Client: A histidine on one of the target's helices stands out at this site, facing a short strand of the binder. The target is inaD-like protein, or possibly just one domain of it.

The target sequence: MGPRTVEIIREPSDALGISIAGGKGSPLGDIPIFIAMIQASGVAARTQKLKVGDRIVSINGQPLDGLSHADVVNLLKNAYGRIILQVP

The starting minibinder, 75 residues long: MSRRRSKFAERSKRDAIRLGEVLAEFAKERGGMTADDLKNIPITTDDGEAFDPNQPDDAEVAEAIKREFRKARRR

Folding the sequences together gives this model.
Amino acid sequence: MGPRTVEIIREPSDALGISIAGGKGSPLGDIPIFIAMIQASGVAARTQKLKVGDRIVSINGQPLDGLSHADVVNLLKNAYGRIILQVP
Amino acid sequence: MSRRRSKFAERSKRDAIRLGEVLAEFAKERGGMTADDLKNIPITTDDGEAFDPNQPDDAEVAEAIKREFRKARRR
């Protein structure tokens, strides 16, 4: 499967509805950032374009390589409007 | 009062099974990862709720993930 771009429209009152795993500094070395869970009630689930295990390589053009888990969570918490995810 | 339900328990165990399989693939690529190490992989919702294997609902999910991780590693 080639790279995918997934667009999500999120209003400030919407829940995106994903959980992420991984990031720089894992005790086992760097683990890729990937989707661990998708909540049925969230806007991410409504796209039907994401699944558990999808790796995320950028959010709104910000590469995730080298970012810690907490850094990535903060990017997601502060992202709304048009959110563009790159999935390899 | 009803207890607060973990967002990680919102989904069926199918998602936990798939997560265990994905982690097993990473472990095969890297080597040295055991089922016990899975508790150290951070998992957080987009609104900041961290997966906590010590919470009752999350412990059930954690056991499912660990079980499937071990199963997938042996393939």

How are the designs judged?

Consultant: All structures and effects on binding are computed, and none is measured. Each design carries substitutions in the binder and is compared with the template, the best design so far. That histidine is the target's His69, which meets the binder's Pro42 and Thr44.

Client: What does Met33Gln do?

Consultant: Predicted binding is essentially unchanged. The loop methionine rests against target Leu28, and glutamine, of similar length, does too. The starting design remains the template.

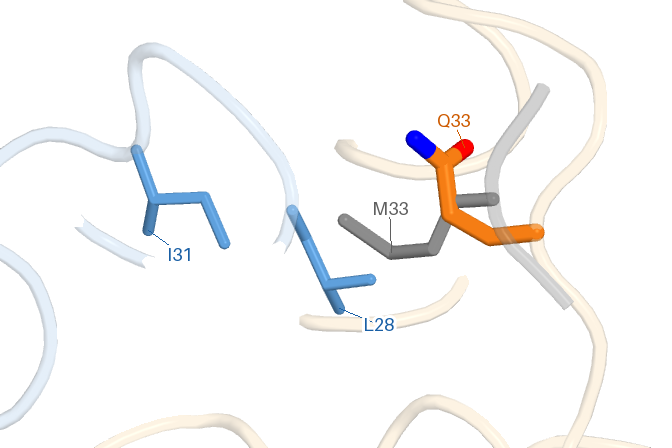
Met33Gln near target Leu28 and Ile31, with the old side chain gray, the new one orange and target residues blue. Only one of the repeated predictions is pictured each time, with dashes for its possible hydrogen bonds; the text goes by what most predictions agree on, which may be fewer bonds.

Client: And Phe8Val/Leu23Val/Met33Leu/Asp46Asn?

Consultant: It ranks far worse, with no reliable placement on the target. In the template, Phe8 touches target Met37 and Leu23 touches target Phe34. Asp46 pairs with target Arg10 and hydrogen-bonds to the backbone of target Gly17 and Ile18. Losing that charge may matter, but no substitution is isolated.

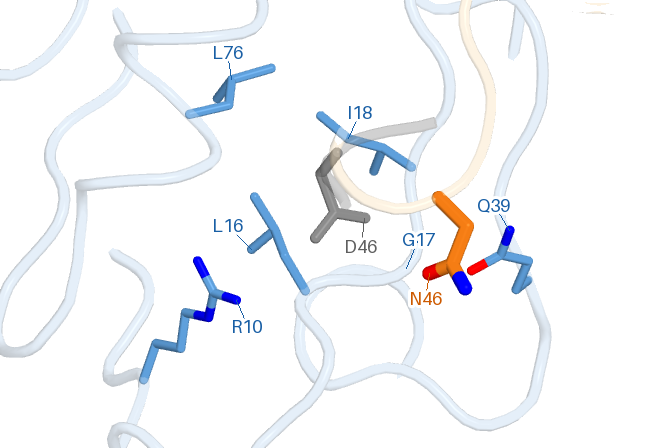
Asp46Asn, overlaid on the earlier pose, near target Arg10, Gly17 and Ile18.

Client: What about Glu29Met, in the first helix?

Consultant: It ranks about level. The glutamate only grazes target Arg55 and methionine finds no steady partner, so there seems little to lose.

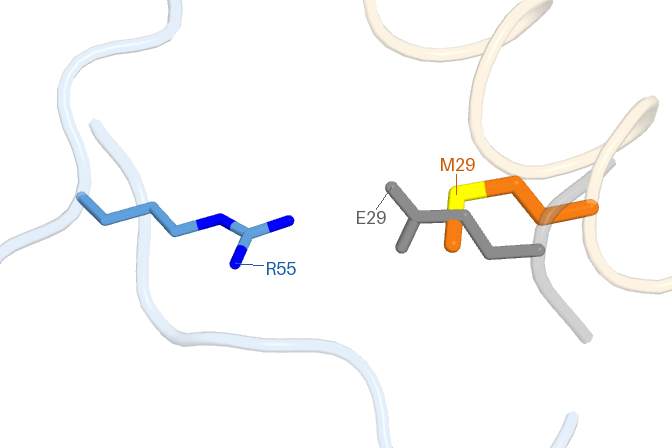
Glu29Met beside target Arg55.

Client: How does Phe8Trp/Glu10Ser/Asp15Met/Leu19His fare?

Consultant: It scores below the template. Trp8 adds target Ser19 to its Met37 contact, Met15 shifts from target Val52 to Met37, and position 10 stays off the interface. His19 keeps target Phe34 but loses Ala36. A polar ring may suit that hydrophobic patch poorly, though the other substitutions could be responsible.

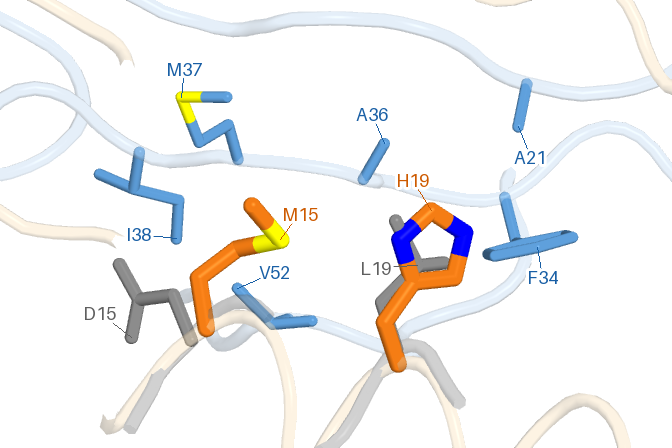
Leu19His and Asp15Met near target Phe34, Ala36, Met37 and Val52.

Client: And Glu10Asp/Arg18Glu/Met33Leu/Asp47Ser?

Consultant: The prediction hardly moves. Position 18 touches target Val52 with either charge, perhaps through its carbon stem, and Leu33 still meets target Leu28. Position 47 only brushes target Lys77, and position 10 again has no partner.

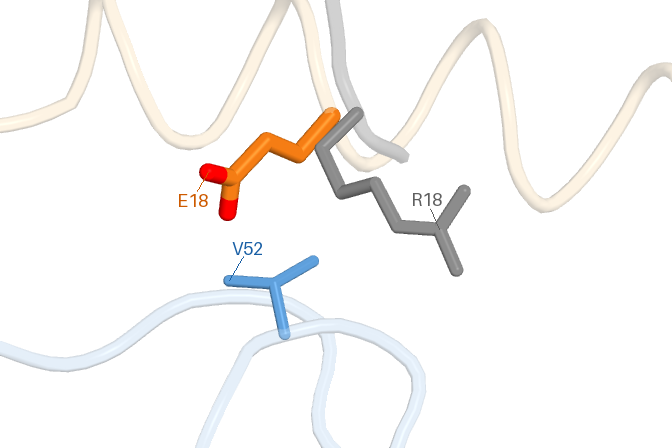
Arg18Glu beside target Val52.

Client: What happens with Phe26Met?

Consultant: It is predicted to boost binding and becomes the template. The phenylalanine, in the first helix, touches target Ile31, Pro32, Phe34 and Arg55, while methionine keeps only Ile31 and Phe34. Elsewhere, binder Pro42 gains contact with target Gly22, and binder Ile43 with target Ala36. A flexible side chain may let the binder settle more comfortably.

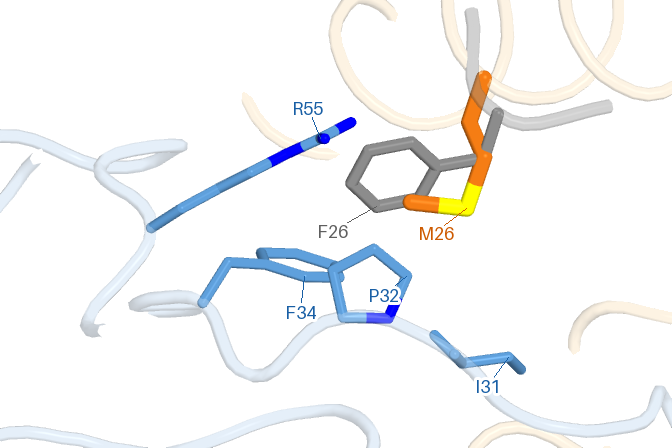
Phe26Met among target Ile31, Pro32, Phe34 and Arg55.

Client: How about Arg11Glu/Asp37Glu/Asn40His/Asp46Thr?

Consultant: It ranks alongside the template, which stays. Glu11 hydrogen-bonds to the backbone of target Ala40, while Glu37 and His40 stay on the target's Pro27–Leu28 loop. Thr46 gives up the salt bridge to target Arg10, but keeps the backbone pairing with Ile18 and nestles against Leu16, Ile18 and Leu76. In this company, then, position 46 can do without a charge.

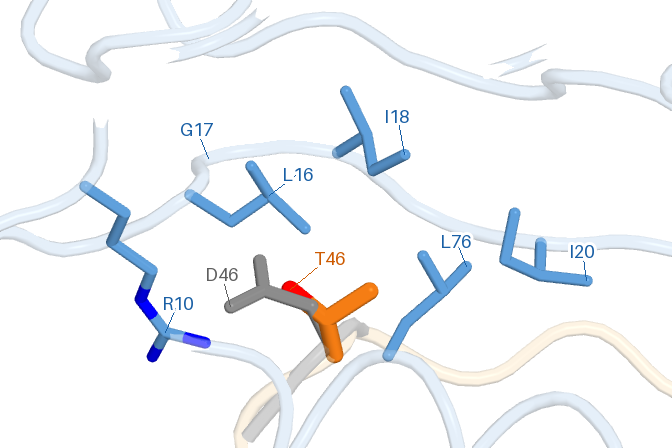
Asp46Thr near target Arg10, Leu16, Ile18 and Leu76.

Client: And Asp15Arg/Leu23Glu/Met26Tyr/Asp46Glu?

Consultant: This is computed to be strongly unfavorable, and its pose is too uncertain to read. It enlarges Asp15 beside target Val52, puts a charge near target Phe34, restores a ring at 26 and lengthens Asp46 against the target backbone. Any of these could be costly.

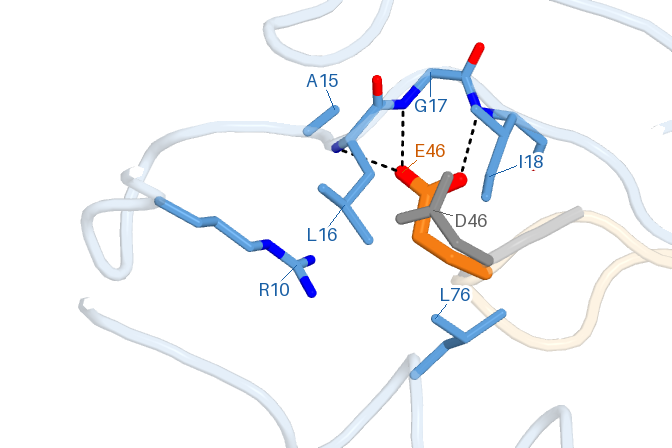
Asp46Glu near target Arg10, Leu16, Gly17 and Ile18.

Client: What does Ile41Thr do, just before the binder's strand?

Consultant: Predicted binding is reduced. Isoleucine lies against target Leu28 and Ile31, whereas the smaller, polar threonine only skims Ala21 and Leu28. Binder Pro42 also loses its backbone hydrogen bond to target Gly22, and binder Ile43 its contact with target Ala21. Hydrophobic bulk at 41 probably holds this stretch in place.

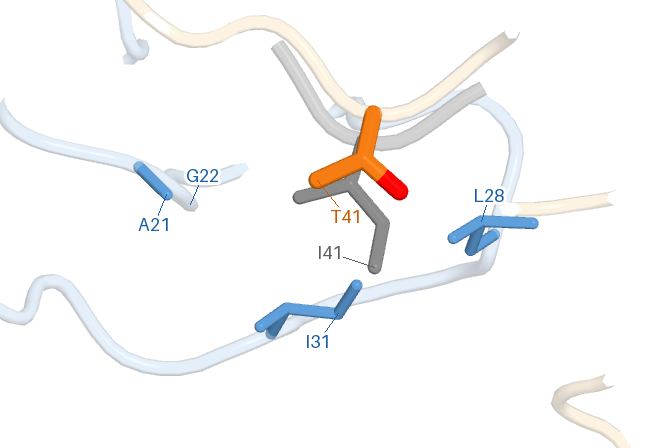
Ile41Thr near target Ala21, Gly22, Leu28 and Ile31.

Client: What about Asp15Leu/Met33Phe/Pro42Met/Ile43Gly?

Consultant: It scores far below the template and yields no trustworthy complex. In the template, Pro42 meets target Gly22, Ser26 and His69, and Ile43 covers target Ala21 and Ala36. Swapping a rigid proline and a strand-favoring isoleucine for flexible residues could loosen the strand, but the substitutions at 15 and 33 may contribute.

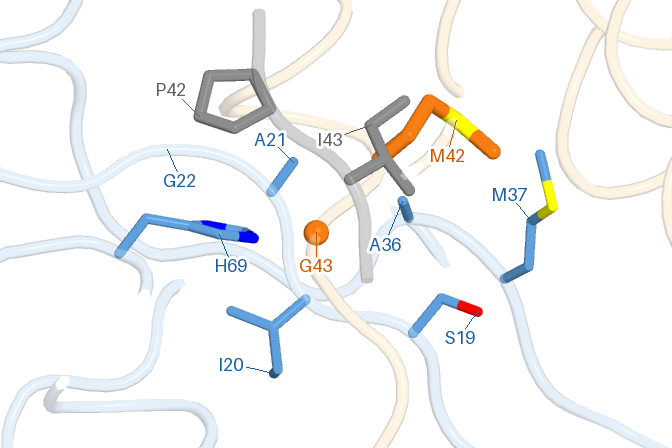
Pro42Met and Ile43Gly, overlaid on the earlier pose, near target Ala21, Gly22, Ala36 and His69.

Client: And Met33Ala?

Consultant: That one ranks worse. Met33 now only grazes target Leu28, but alanine loses even that, and binder Met26 parts from target Ile31. Since glutamine was tolerated, a longer side chain may help support this corner.

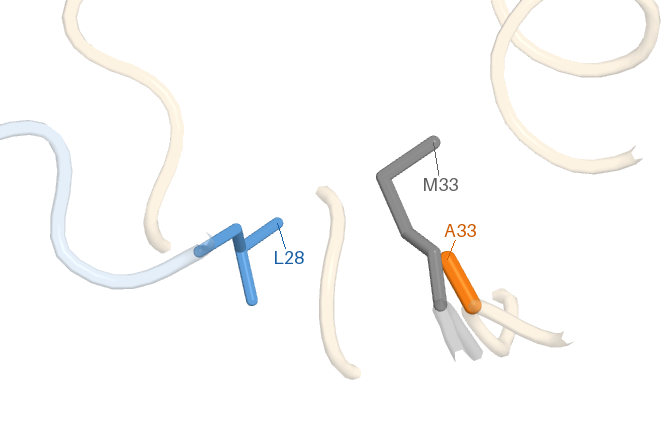
Met33Ala beside target Leu28.

Client: How does Phe8Leu/Arg18Leu/Met33Phe/Ile43Phe come out?

Consultant: It is predicted to diminish binding sharply. Leu8 still meets target Met37, Leu18 target Val52, and Phe43 target Ala21 and Ala36, while Phe33 has no steady partner. Binder Asp46 trades a hydrogen bond to the target's Ile18 backbone for one to Leu16. The ring at 43 might crowd the strand, but the contacts don't explain so large a drop.

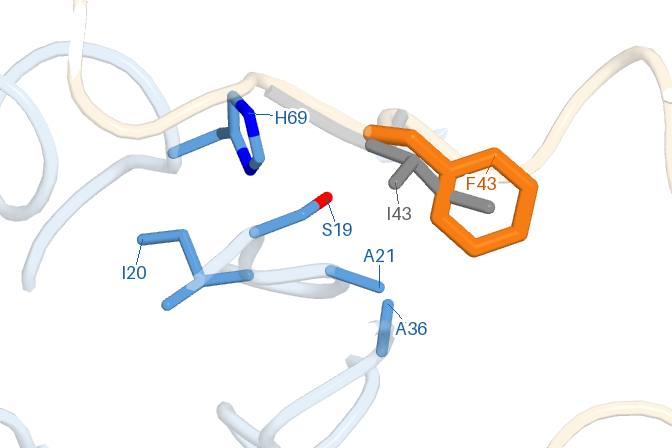
Ile43Phe near target Ala21 and Ala36.

Client: What about Arg11Met?

Consultant: Predicted binding is improved, making this the template. The loop arginine has only a glancing contact with target Ile38, whereas methionine lies against target Met37. That hydrophobic pairing seems to outweigh the loss of binder Asp15's hydrogen bond to the target's Ile38 backbone.

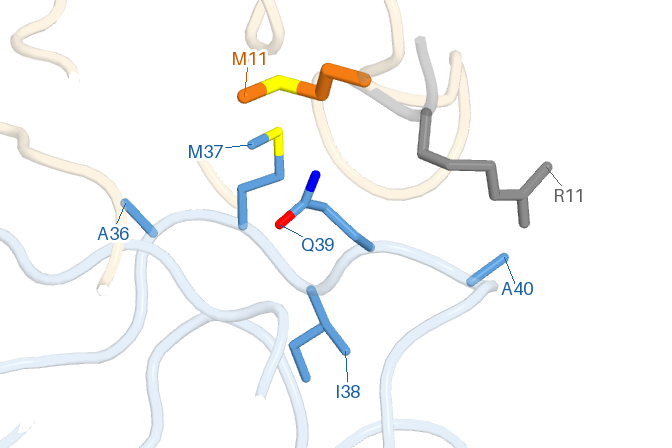
Arg11Met near target Met37 and Ile38.

Client: And Asn40Asp, in the second helix?

Consultant: It scores about the same, so the template stands. The two side chains are nearly identical in shape, and both touch target Pro27 and Leu28.

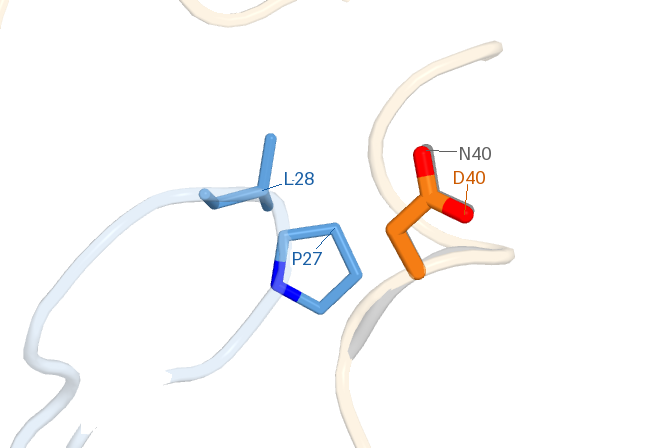
Asn40Asp beside target Pro27 and Leu28.

Client: What does Asp15Tyr do?

Consultant: It ranks far worse. Aspartate touches only target Val52, and tyrosine adds Met37, Ile38 and a hydrogen bond to the Ile38 backbone. However, binder Met26 loses target Ile31, and binder Ile43 loses target Ala36. The ring may wedge the first helix out of position.

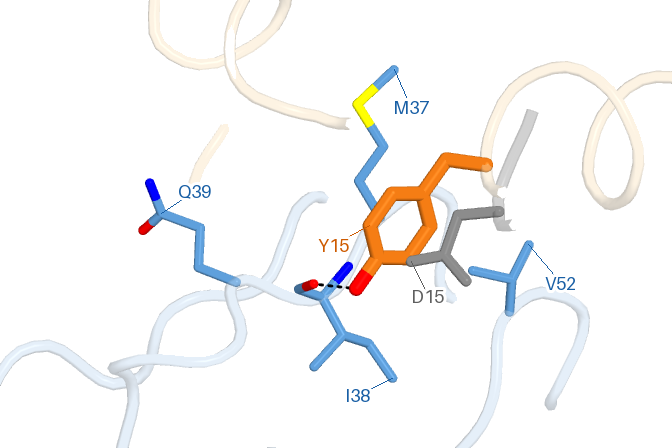
Asp15Tyr among target Met37, Ile38 and Val52.

Client: How about Met26Leu/Asn40Asp/Ile41Leu/Ala62Leu?

Consultant: The combination is computed to be favorable and is carried forward as the template. Leu26 keeps target Ile31 and exchanges Phe34 for Pro32, while binder Leu23 picks up Phe34. Leu41 keeps target Leu28 and exchanges Ile31 for Ala21. Asp40 lets go of target Pro27, and Leu62 is off the interface. Asn40Asp was neutral alone, so better hydrophobic fit is plausible, but no one substitution can take the credit.

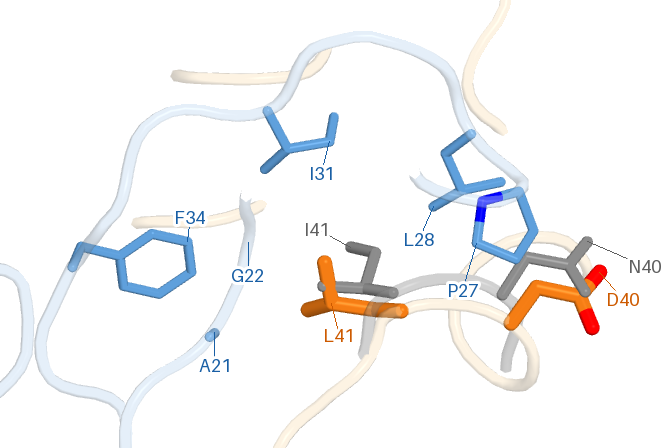
Ile41Leu and Asn40Asp near target Ala21, Pro27, Leu28 and Ile31.

Client: And Leu41Tyr?

Consultant: It scores below the template. Tyrosine extends beyond target Ala21 and Leu28 to Ile31 and Phe34, but binder Leu26 loses Ile31. The ring may be competing with that neighbor for space.

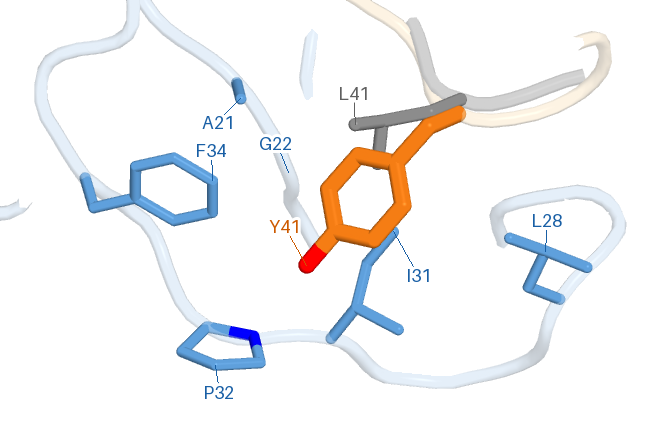
Leu41Tyr among target Ala21, Leu28, Ile31 and Phe34.

Client: What happens with Glu29Lys?

Consultant: Predicted binding is about unchanged. In this template Glu29 forms a salt bridge with target Arg55, and lysine puts a like charge there instead. The pair seems to count for little, perhaps because water screens it.

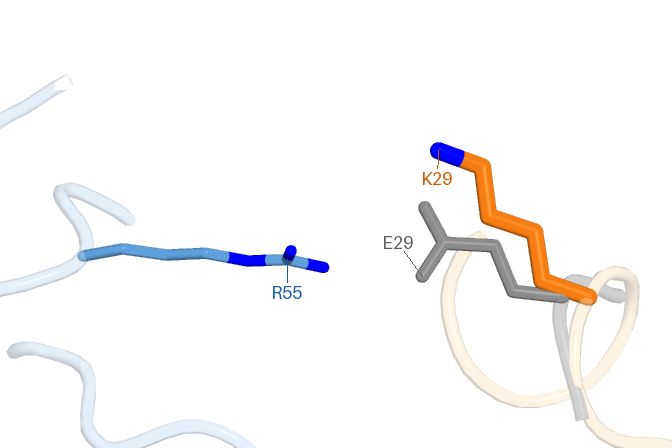
Glu29Lys beside target Arg55.

Client: And Thr44Ser, facing the histidine?

Consultant: It ranks about even, and threonine stays. Serine keeps the hydrogen bond to target His69 and the backbone pairing with target Ile20. It loses the contact with target Val73, so threonine's methyl group appears dispensable.

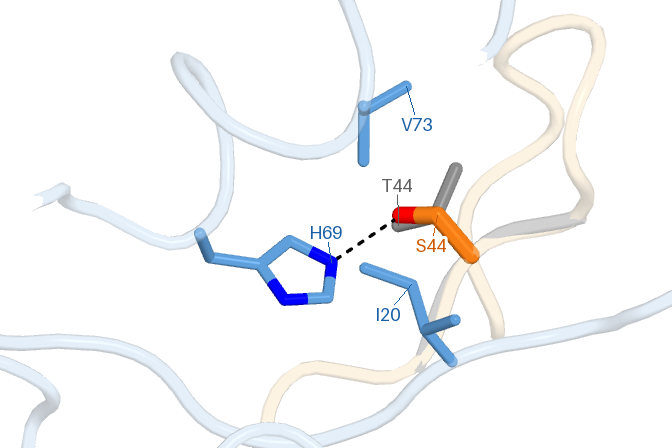
Thr44Ser near target Ile20, His69 and Val73.

Client: Which design is best overall?

Consultant: The one carrying Arg11Met/Phe26Leu/Asn40Asp/Ile41Leu/Ala62Leu. It ranks far better than the start, and its interface is predicted with confidence.

Its sequence: MSRRRSKFAEMSKRDAIRLGEVLAELAKERGGMTADDLKDLPITTDDGEAFDPNQPDDAEVLEAIKREFRKARRR

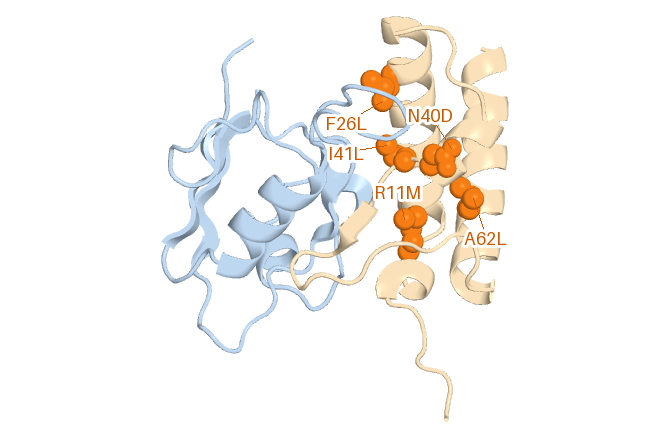
The final complex, with the target pale blue, the binder pale orange and side chains that differ from the start as orange spheres.

Client: So what does this target want from a binder?

Consultant: The predictions favor a strand and its flanking loops paired along the target's backbone, with binder Pro42 at Gly22, Thr44 at Ile20 and Asp46 at Ile18. Threonine or serine at 44 offers a hydroxyl to target His69, and Ile43 covers target Ala21. Aspartate at 46 hydrogen-bonds to the backbone of target residues 16 to 18, though threonine passed in one combination.

Around that strand, they favor moderately sized hydrophobic side chains on the binder: leucine or isoleucine at 41 against target Leu28, leucine or methionine at 26 against target Ile31, and methionine at 11 beside Phe8 on target Met37. The binder's Leu19, Val22 and Leu23 cover target Phe34. Charge at binder positions 29 and 40 seems to matter little.

They disfavor tyrosine at 15 or 41, phenylalanine at 26, threonine at 41 and alanine at 33. On this surface, a large ring can touch more of the target and still lower predicted binding.